# A minibinder on the helical face of rubrerythrin

The surface covered by this binder was a largely helical face of rubrerythrin from a Gammaproteobacteria bacterium, where nonpolar patches lay among polar and charged side chains. The binder, 93 residues long, met it mainly through its second and third helices.

Target sequence: MNTKFKECLLEVYHAEQAGEAIFELMLQNANNDKERFIFGSMLQLETEAKAIMRPTLVKLELPILENPISREQGIKVGEVFREMPFNELIENIYTSVKNIYLPQYAELETLITEDEKECFELAKFMGDHERALLEASDNIIKENEAFMEPVTEMLRFPIPLKK

Starting binder: MSEEEEKVKLTPSEKRRLARFFVRLEAAIYKLKKQDPEDERVRKMIERYAKLADGIIELLVGGPPSELTAGMTEEERKEYYLRVVRRVEEEEQ

Co-folded model of the target and the binder:
Amino acid sequence: MNTKFKECLLEVYHAEQAGEAIFELMLQNANNDKERFIFGSMLQLETEAKAIMRPTLVKLELPILENPISREQGIKVGEVFREMPFNELIENIYTSVKNIYLPQYAELETLITEDEKECFELAKFMGDHERALLEASDNIIKENEAFMEPVTEMLRFPIPLKK
Amino acid sequence: MSEEEEKVKLTPSEKRRLARFFVRLEAAIYKLKKQDPEDERVRKMIERYAKLADGIIELLVGGPPSELTAGMTEEERKEYYLRVVRRVEEEEQ
Repeated sequence: MNTKFKECLLEVYHAEQAGEAIFELMLQNANNDKERFIFGSMLQLETEAKAIMRPTLVKLELPILENPISREQGIKVGEVFREMPFNELIENIYTSVKNIYLPQYAELETLITEDEKECFELAKFMGDHERALLEASDNIIKENEAFMEPVTEMLRFPIPLKK
Repeated sequence: MSEEEEKVKLTPSEKRRLARFFVRLEAAIYKLKKQDPEDERVRKMIERYAKLADGIIELLVGGPPSELTAGMTEEERKEYYLRVVRRVEEEEQ
């Protein structure tokens, strides 16, 4: 297993912790059941992704303790987003995933081959969940039906829609 | 308990991750400026990313950037931020 893959994997693990903090704040300030479903589902996806990483991290002799600085980083991002109207917030999520997070997560996929099946499948999942966040954000902006389907189809433990 | 105690305990790996995030924010700002810097939505996004970049520098240096860069021009502040990030990368050696 190459050192660059292990370093990128740990960075992604910490980024998931930041993502949880971001979506927790958005959920905390949601104004209606639709917004609670959107941010709750995004939060659930970040949490599941973080949890899925841990067995592989342990096998690679990498730490799985949560990182307080990564969470603090996420809180700072979430506080900036929290001040926005919903439509601007979704546009910010879309832009941030497209320009900042997806490139970081997609790098992980470039550092592993199918010969390392477990790591390859994890890297693919990590990239795919960011692509799901991007597609869902785009659907919300465009007011498409079934806007959250890209996210909810990836969830093992989906958030129920109240009503 | 104290926020300053947590900030003082940054590991080299945590510093590196924050520095990489800062670089990604600056790259995102650059892309947005090339699209249409006069568009209000684009300007707002640039401002938000700049605010995030300030927050990352605050984590790296353990204090608010506004106090650390008081009296600097915008260009001098940008150069200061880049020196902070470069110093973090050099600590990896």

Every structure and outcome here was a model's prediction, untested by experiment. Each candidate was built on, and compared with, the best design so far, called the current lead. Edits came in groups, so their individual effects could only be inferred. Residues belong to the binder unless marked as the target's.

## Candidate 1: p.Arg24Met, p.Leu25Gln, p.Met45Tyr, p.Lys51Arg

The predicted change in binding was a large decrease. No reliable pose emerged, leaving only the old contacts as clues. Arg24, in helix 2, had formed a salt bridge with target Glu107, which neutral methionine could not reproduce, while Leu25 had merely grazed target Ile100. In helix 3, Met45 had rested against target Asn92 and Thr95, and Lys51 against target Val80.

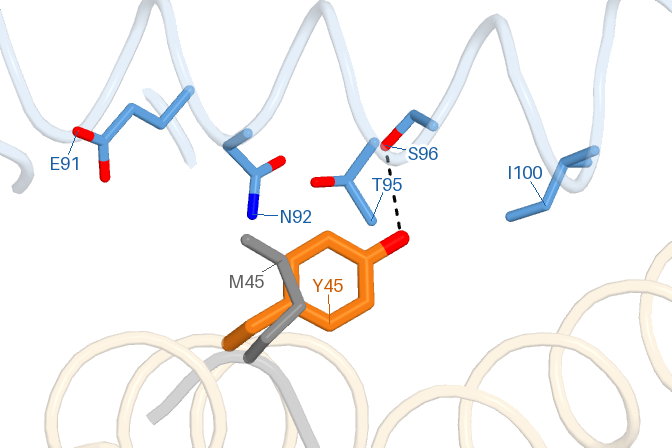
The p.Met45Tyr edit near target Asn92 and Thr95, with the old side chain gray, the new one orange and target residues blue. Only one of the repeated predictions is pictured each time, with dashes for its possible hydrogen bonds; some don't hold up in repeat predictions, and the text doesn't count them.

## Candidate 2: p.Arg48Lys, p.Leu52Phe, p.Glu58Lys

The computed consequence was greatly weakened binding, again without a trustworthy pose. Along helix 3, Arg48 had paired with target Glu88, Leu52 had covered target Val77 and Val80, and Glu58 had paired with target Lys76. Phenylalanine may have crowded the valines, and Lys58 may have turned attraction into repulsion.

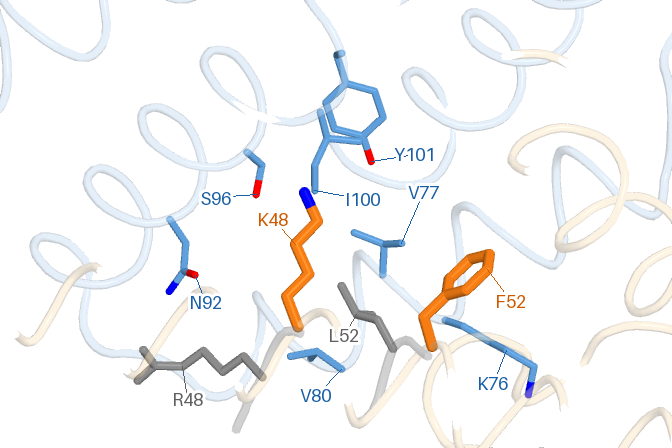
The p.Arg48Lys and p.Leu52Phe edits, overlaid on the earlier pose, near target Val77, Val80 and Asn92.

## Candidate 3: p.Glu6Met, p.Glu14Leu, p.Met45Thr, p.Leu59His

This variant was expected to lose much of its affinity, and its placement was uncertain. Methionine removed a negative charge near target Glu72, but leucine could not keep Glu14's hydrogen bond to target Asn67. Threonine shortened position 45, and histidine added polarity where Leu59 had lain against target Glu72, Gln73 and Lys76.

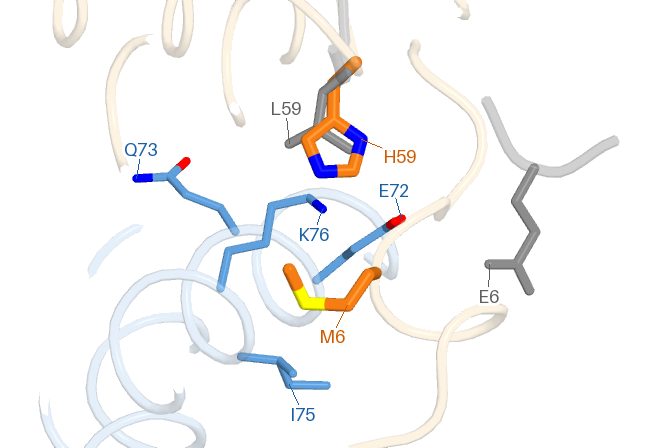
The p.Leu59His and p.Glu6Met edits, overlaid on the earlier pose, near target Glu72, Gln73 and Lys76.

## Candidate 4: p.Arg20Glu, p.Phe21Tyr, p.Leu25Trp, p.Arg48Ser

Given these edits, modelled binding stayed about level, and the starting design remained the current lead. Glu20 faced like charges at target Glu11 and Glu107, formerly Arg20's salt-bridge partners, and little Ser48 lost the bridge to target Glu88. Gains elsewhere may have compensated: Tyr21 hydrogen-bonded to target Gln104, Trp25 packed against target Ile100, and Arg16 paired with target Glu7 and Glu11.

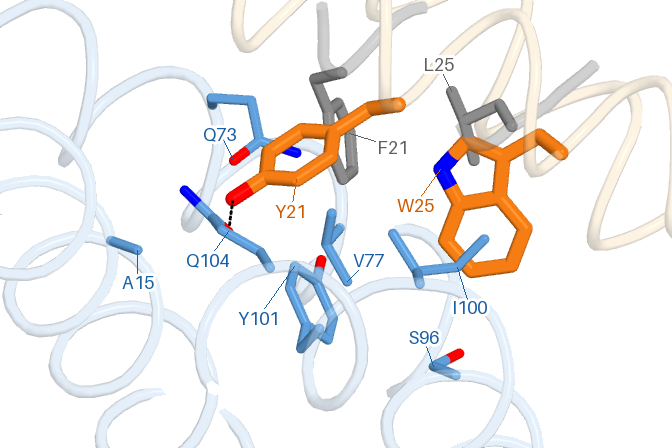
The p.Phe21Tyr and p.Leu25Trp edits near target Ile100, Tyr101 and Gln104.

## Candidate 5: p.Glu26Ala, p.Arg48Lys, p.Glu58Asp, p.Leu82Phe

Predicted binding under these edits was impaired. Positions 26 and 82 made no lasting target contact before or after. Lys48 still touched target Val80 and Met84 but no longer paired with target Glu88. Asp58 lost the bridge to target Lys76, suggesting that the right charge also needed glutamate's reach.

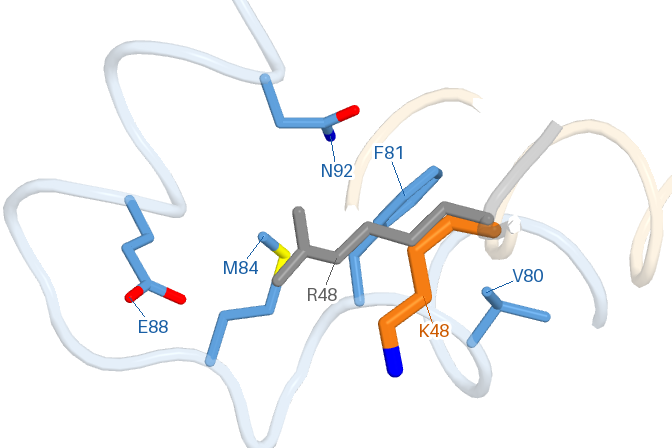
The p.Arg48Lys edit near target Val80, Met84 and Glu88.

## Candidate 6: p.Ser13Ala, p.Lys44Arg, p.Arg48Asn

The computed change in binding was a large increase, and this candidate became the current lead. Arg44 kept Lys44's salt bridge to target Glu88, while Asn48 gave up its own position's bridge but stayed against target Val80 and Met84. Ala13 made no steady contact, though alanine generally favors helices. Elsewhere, Arg17 paired with target Glu11 instead of hydrogen-bonding to target Gln73, and Phe21 reached target Val77. Helix 2 may have seated better, but no edit could be singled out.

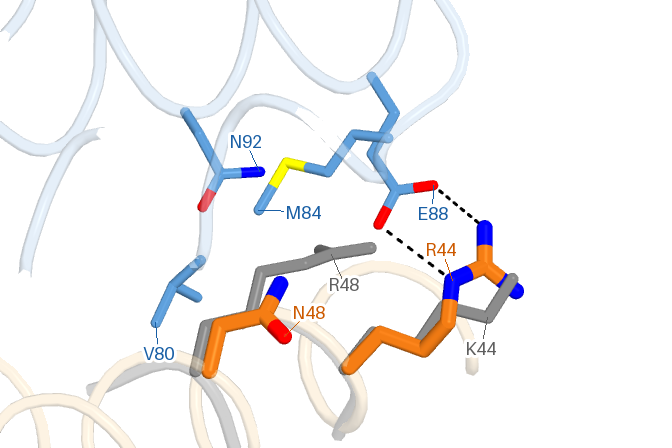
The p.Arg48Asn and p.Lys44Arg edits near target Val80, Met84 and Glu88.

## Candidate 7: p.Ile56Lys, p.Leu59Phe, p.Glu92Pro

The predicted consequence was sharply weakened binding, with no dependable pose. Ile56 had brushed target Gln73, and Leu59 had lain along target Glu72 and Lys76, where added charge or a rigid ring may have fitted poorly. Position 92 had no steady target contact, but proline could have disturbed helix 5.

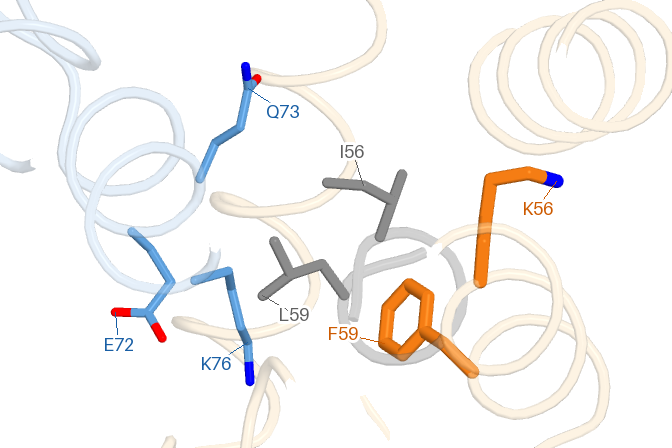
The p.Leu59Phe and p.Ile56Lys edits, overlaid on the earlier pose, near target Glu72, Gln73 and Lys76.

## Candidate 8: p.Val8Tyr, p.Glu14Asp, p.Arg41Lys

This variant was predicted to gain affinity, and all three edits were carried forward. Tyr8, in helix 1, touched target Ile69 as valine had. Asp14 kept the hydrogen bond to target Asn67, and Lys41, in helix 3, kept the salt bridge to target Glu91. Such similar contacts left the gain largely unexplained.

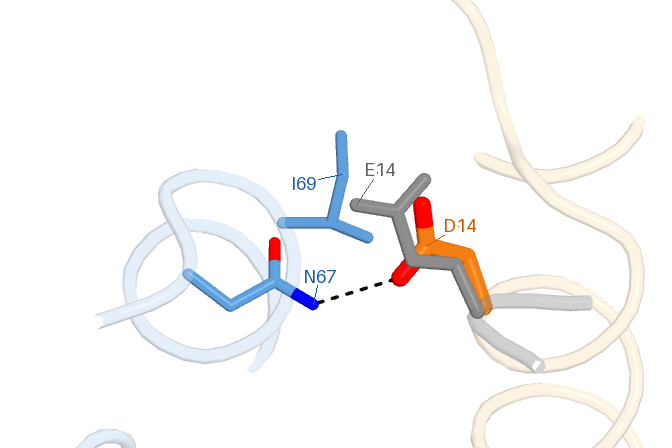
The p.Glu14Asp edit beside target Asn67 and Ile69.

## Candidate 9: p.Phe21Tyr, p.Leu25Tyr, p.Lys51Ile, p.Leu59Asp

Given these edits, computed binding dropped. Tyr21 hydrogen-bonded to target Gln104 but lost phenylalanine's packing against target Gln73 and Val77. Tyr25 reached target Ile100, whereas Ile51 drew back from target Val80. Asp59 paired with target Lys76 as Glu58 lost that partner, so the new salt bridge was probably an exchange with little net benefit.

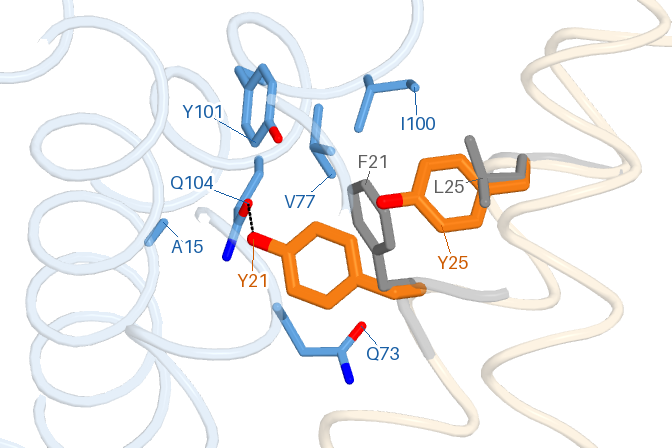
The p.Phe21Tyr and p.Leu25Tyr edits near target Val77, Ile100 and Gln104.

## Candidate 10: p.Leu10Phe, p.Arg17Ala, p.Asn48Leu

Modelled binding under these edits was severely impaired. Phe10, in a loop, kept leucine's contact with target Ile69. Ala17 lost arginine's salt bridge to target Glu11 and hydrogen bond to target His14. Leu48 covered target Val80 and Met84 but lacked the hydrogen bond Asn48 made to target Glu88 in the current lead. These polar losses plausibly outweighed the extra nonpolar contact.

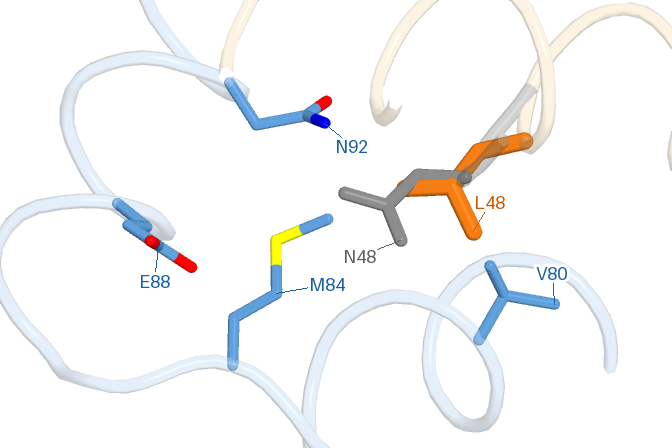
The p.Asn48Leu edit near target Val80, Met84 and Glu88.

## Candidate 11: p.Tyr8Val, p.Asp14Glu, p.Lys51Asp

The predicted change in binding was a steep decrease. The restored Val8 and Glu14 both lost contact with target Ile69, although the hydrogen bond to target Asn67 survived. Asp51 hardly reached target Val80, probably for want of lysine's long hydrocarbon stem, and Arg17 lost its bridge to target Glu11. The result was consistent with a role for Tyr8 and Asp14, without isolating either.

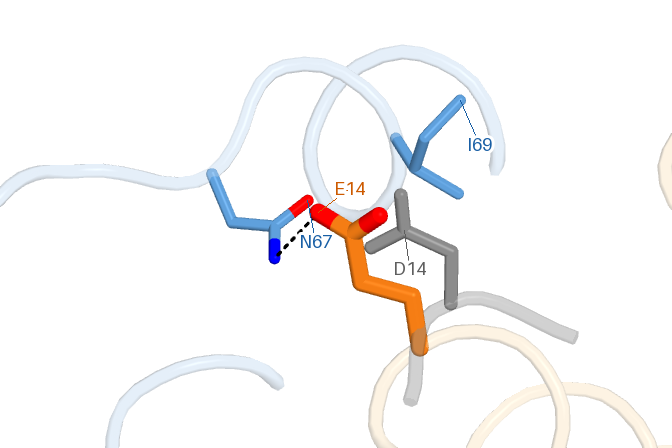
The p.Asp14Glu edit beside target Asn67 and Ile69.

## Candidate 12: p.Leu10Phe, p.Leu18Tyr, p.Ala28Phe, p.Leu52Arg

The modelled consequence was much weaker binding. Phe10 stayed on target Ile69, while in helix 2 Tyr18 added hydrogen bonding to target Ser70 and Phe28 spread onto target Thr95 and Asn99. Arg52 hydrogen-bonded to target Ser96 and Tyr101 but left target Val80, and Arg17's salt bridge disappeared. Placing a charge beside the valine patch may have cost more than the new contacts repaid.

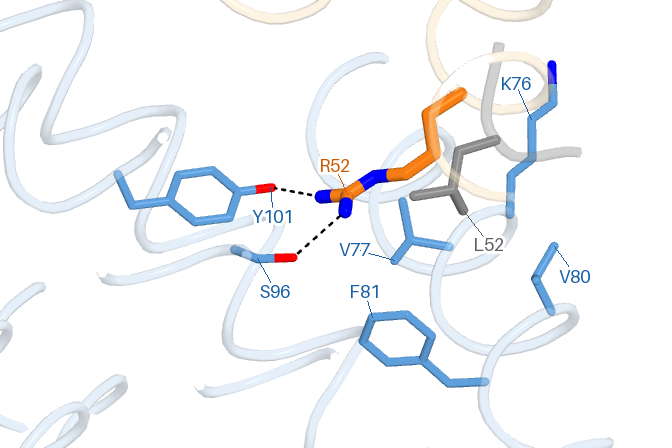
The p.Leu52Arg edit near target Val77, Val80, Ser96 and Tyr101.

## Candidate 13: p.Arg17Leu, p.Lys41Ile, p.Asn48Phe

This variant was expected to suffer a large loss of affinity. Leu17 still touched target Glu11 and His14, but without arginine's polar bonds, and Ile41 lost the bridge to target Glu91. Phe48 reached target Val77, Val80 and Phe81, while Phe21 lost contact with target Gln73, Val77 and Tyr101. The new ring may have shifted the binder's seating.

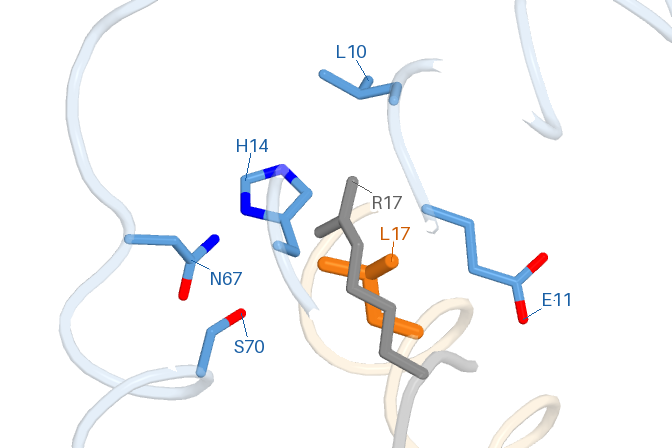
The p.Arg17Leu edit near target Glu11 and His14.

## Candidate 14: p.Arg17Tyr, p.Phe21Leu, p.Lys41Asn

Given these edits, predicted binding fell. Tyr17 lay against target Glu11, His14 and Ser70 but could form no salt bridge, and neither could Asn41 with target Glu91. Leu21 only skimmed target Gln73 and Ile100, suggesting that it was too small for the space phenylalanine had filled.

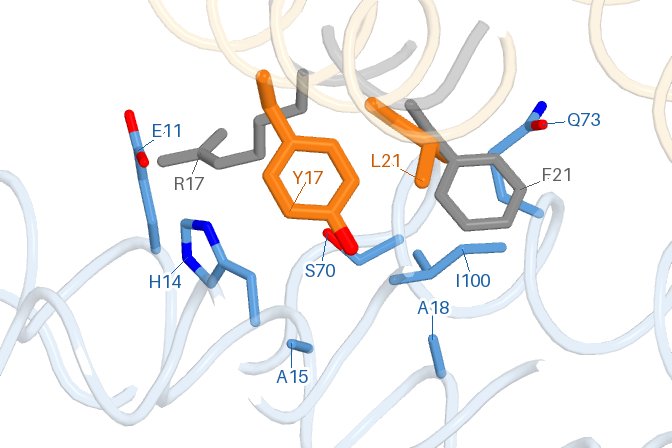
The p.Arg17Tyr and p.Phe21Leu edits near target Glu11, His14, Gln73 and Ile100.

## Candidate 15: p.Leu10Pro, p.Leu25Ile, p.Met45Phe, p.Leu52Ile

Computed binding under these edits was improved, making this candidate the current lead. Pro10 stayed on target Ile69 and may have stiffened its loop. Ile25 still only grazed target Ile100, and Ile52 kept covering target Val77 and Val80. Phe45 added target Asn92 to methionine's contacts with target Glu91 and Thr95. Tyr8 also met target Pro68, and Arg24 paired with target Glu107. Several small refinements may have added up.

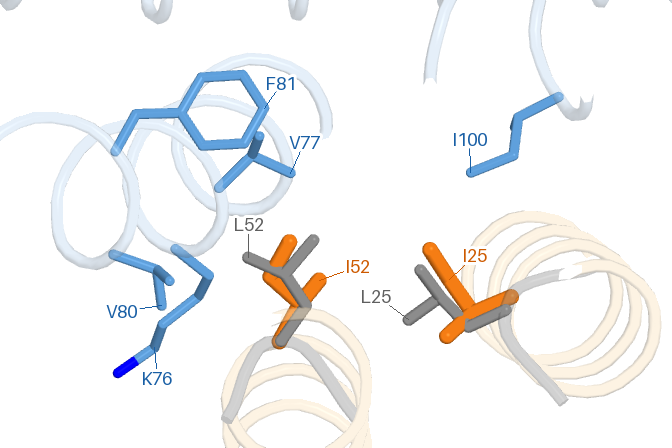
The p.Leu52Ile and p.Leu25Ile edits near target Val77, Val80 and Ile100.

## Candidate 16: p.Val23Ser, p.Phe45Leu, p.Tyr49Ala

Predicted binding showed essentially no change, and the edits were not kept. Position 23 had no steady contact either way, and Leu45 still touched target Asn92 and Thr95. Ala49 lost tyrosine's hydrogen bonding to target Ser96 and packing on target Ile100. New contacts from Phe21 to target Ile100 and from Leu32 to target Thr95 may have compensated.

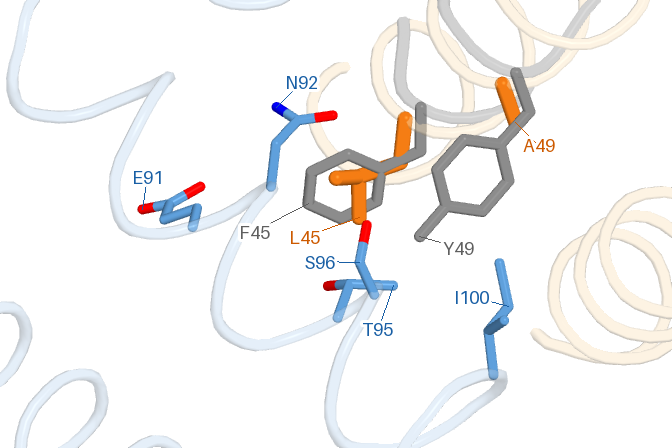
The p.Phe45Leu and p.Tyr49Ala edits near target Thr95, Ser96 and Ile100.

## The final design

Candidate 15 was the best overall, combining its own edits with those of candidates 6 and 8. It had a confidently modelled interface and was predicted to bind far better than the starting design.

Final binder: MSEEEEKYKPTPADKRRLARFFVRIEAAIYKLKKQDPEDEKVRRFIENYAKIADGIIELLVGGPPSELTAGMTEEERKEYYLRVVRRVEEEEQ

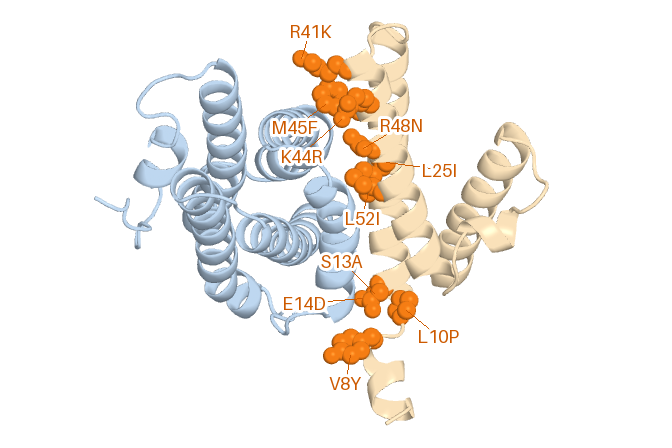
The whole final complex, with the target pale blue, the binder pale orange and side chains that differ from the start as orange spheres.

## What the predictions favored

At the center, the predictions favored a moderately sized nonpolar residue, isoleucine or leucine, at position 52 over target Val77 and Val80, with phenylalanine at 21 against target Gln73, Val77 and Tyr101. Lys51 and Leu59 supplied flanking hydrocarbon surface. Tyr8, Pro10 and Asp14 covered the target's stretch from Asn67 to Ile69, and Phe45 lay against target Asn92 and Thr95.

Around that core, they favored complementary charges: Arg17 for target Glu11, Arg24 for target Glu107, Lys41 for target Glu91, Arg44 for target Glu88 and Glu58 for target Lys76. Position 48 fared best with compact, polar asparagine. Arg20 and Tyr49 appeared more negotiable, since candidates lacking either held level.

The changes to avoid were those that recurred in weaker predictions: removing the positive charge at 17 or 41, shortening or reversing Glu58, replacing Lys51 or Leu59, and adding bulky hydrophobes at 48 or a ring or charge at 52. These remained inferences from grouped edits, and new contacts alone were no guarantee of stronger predicted binding.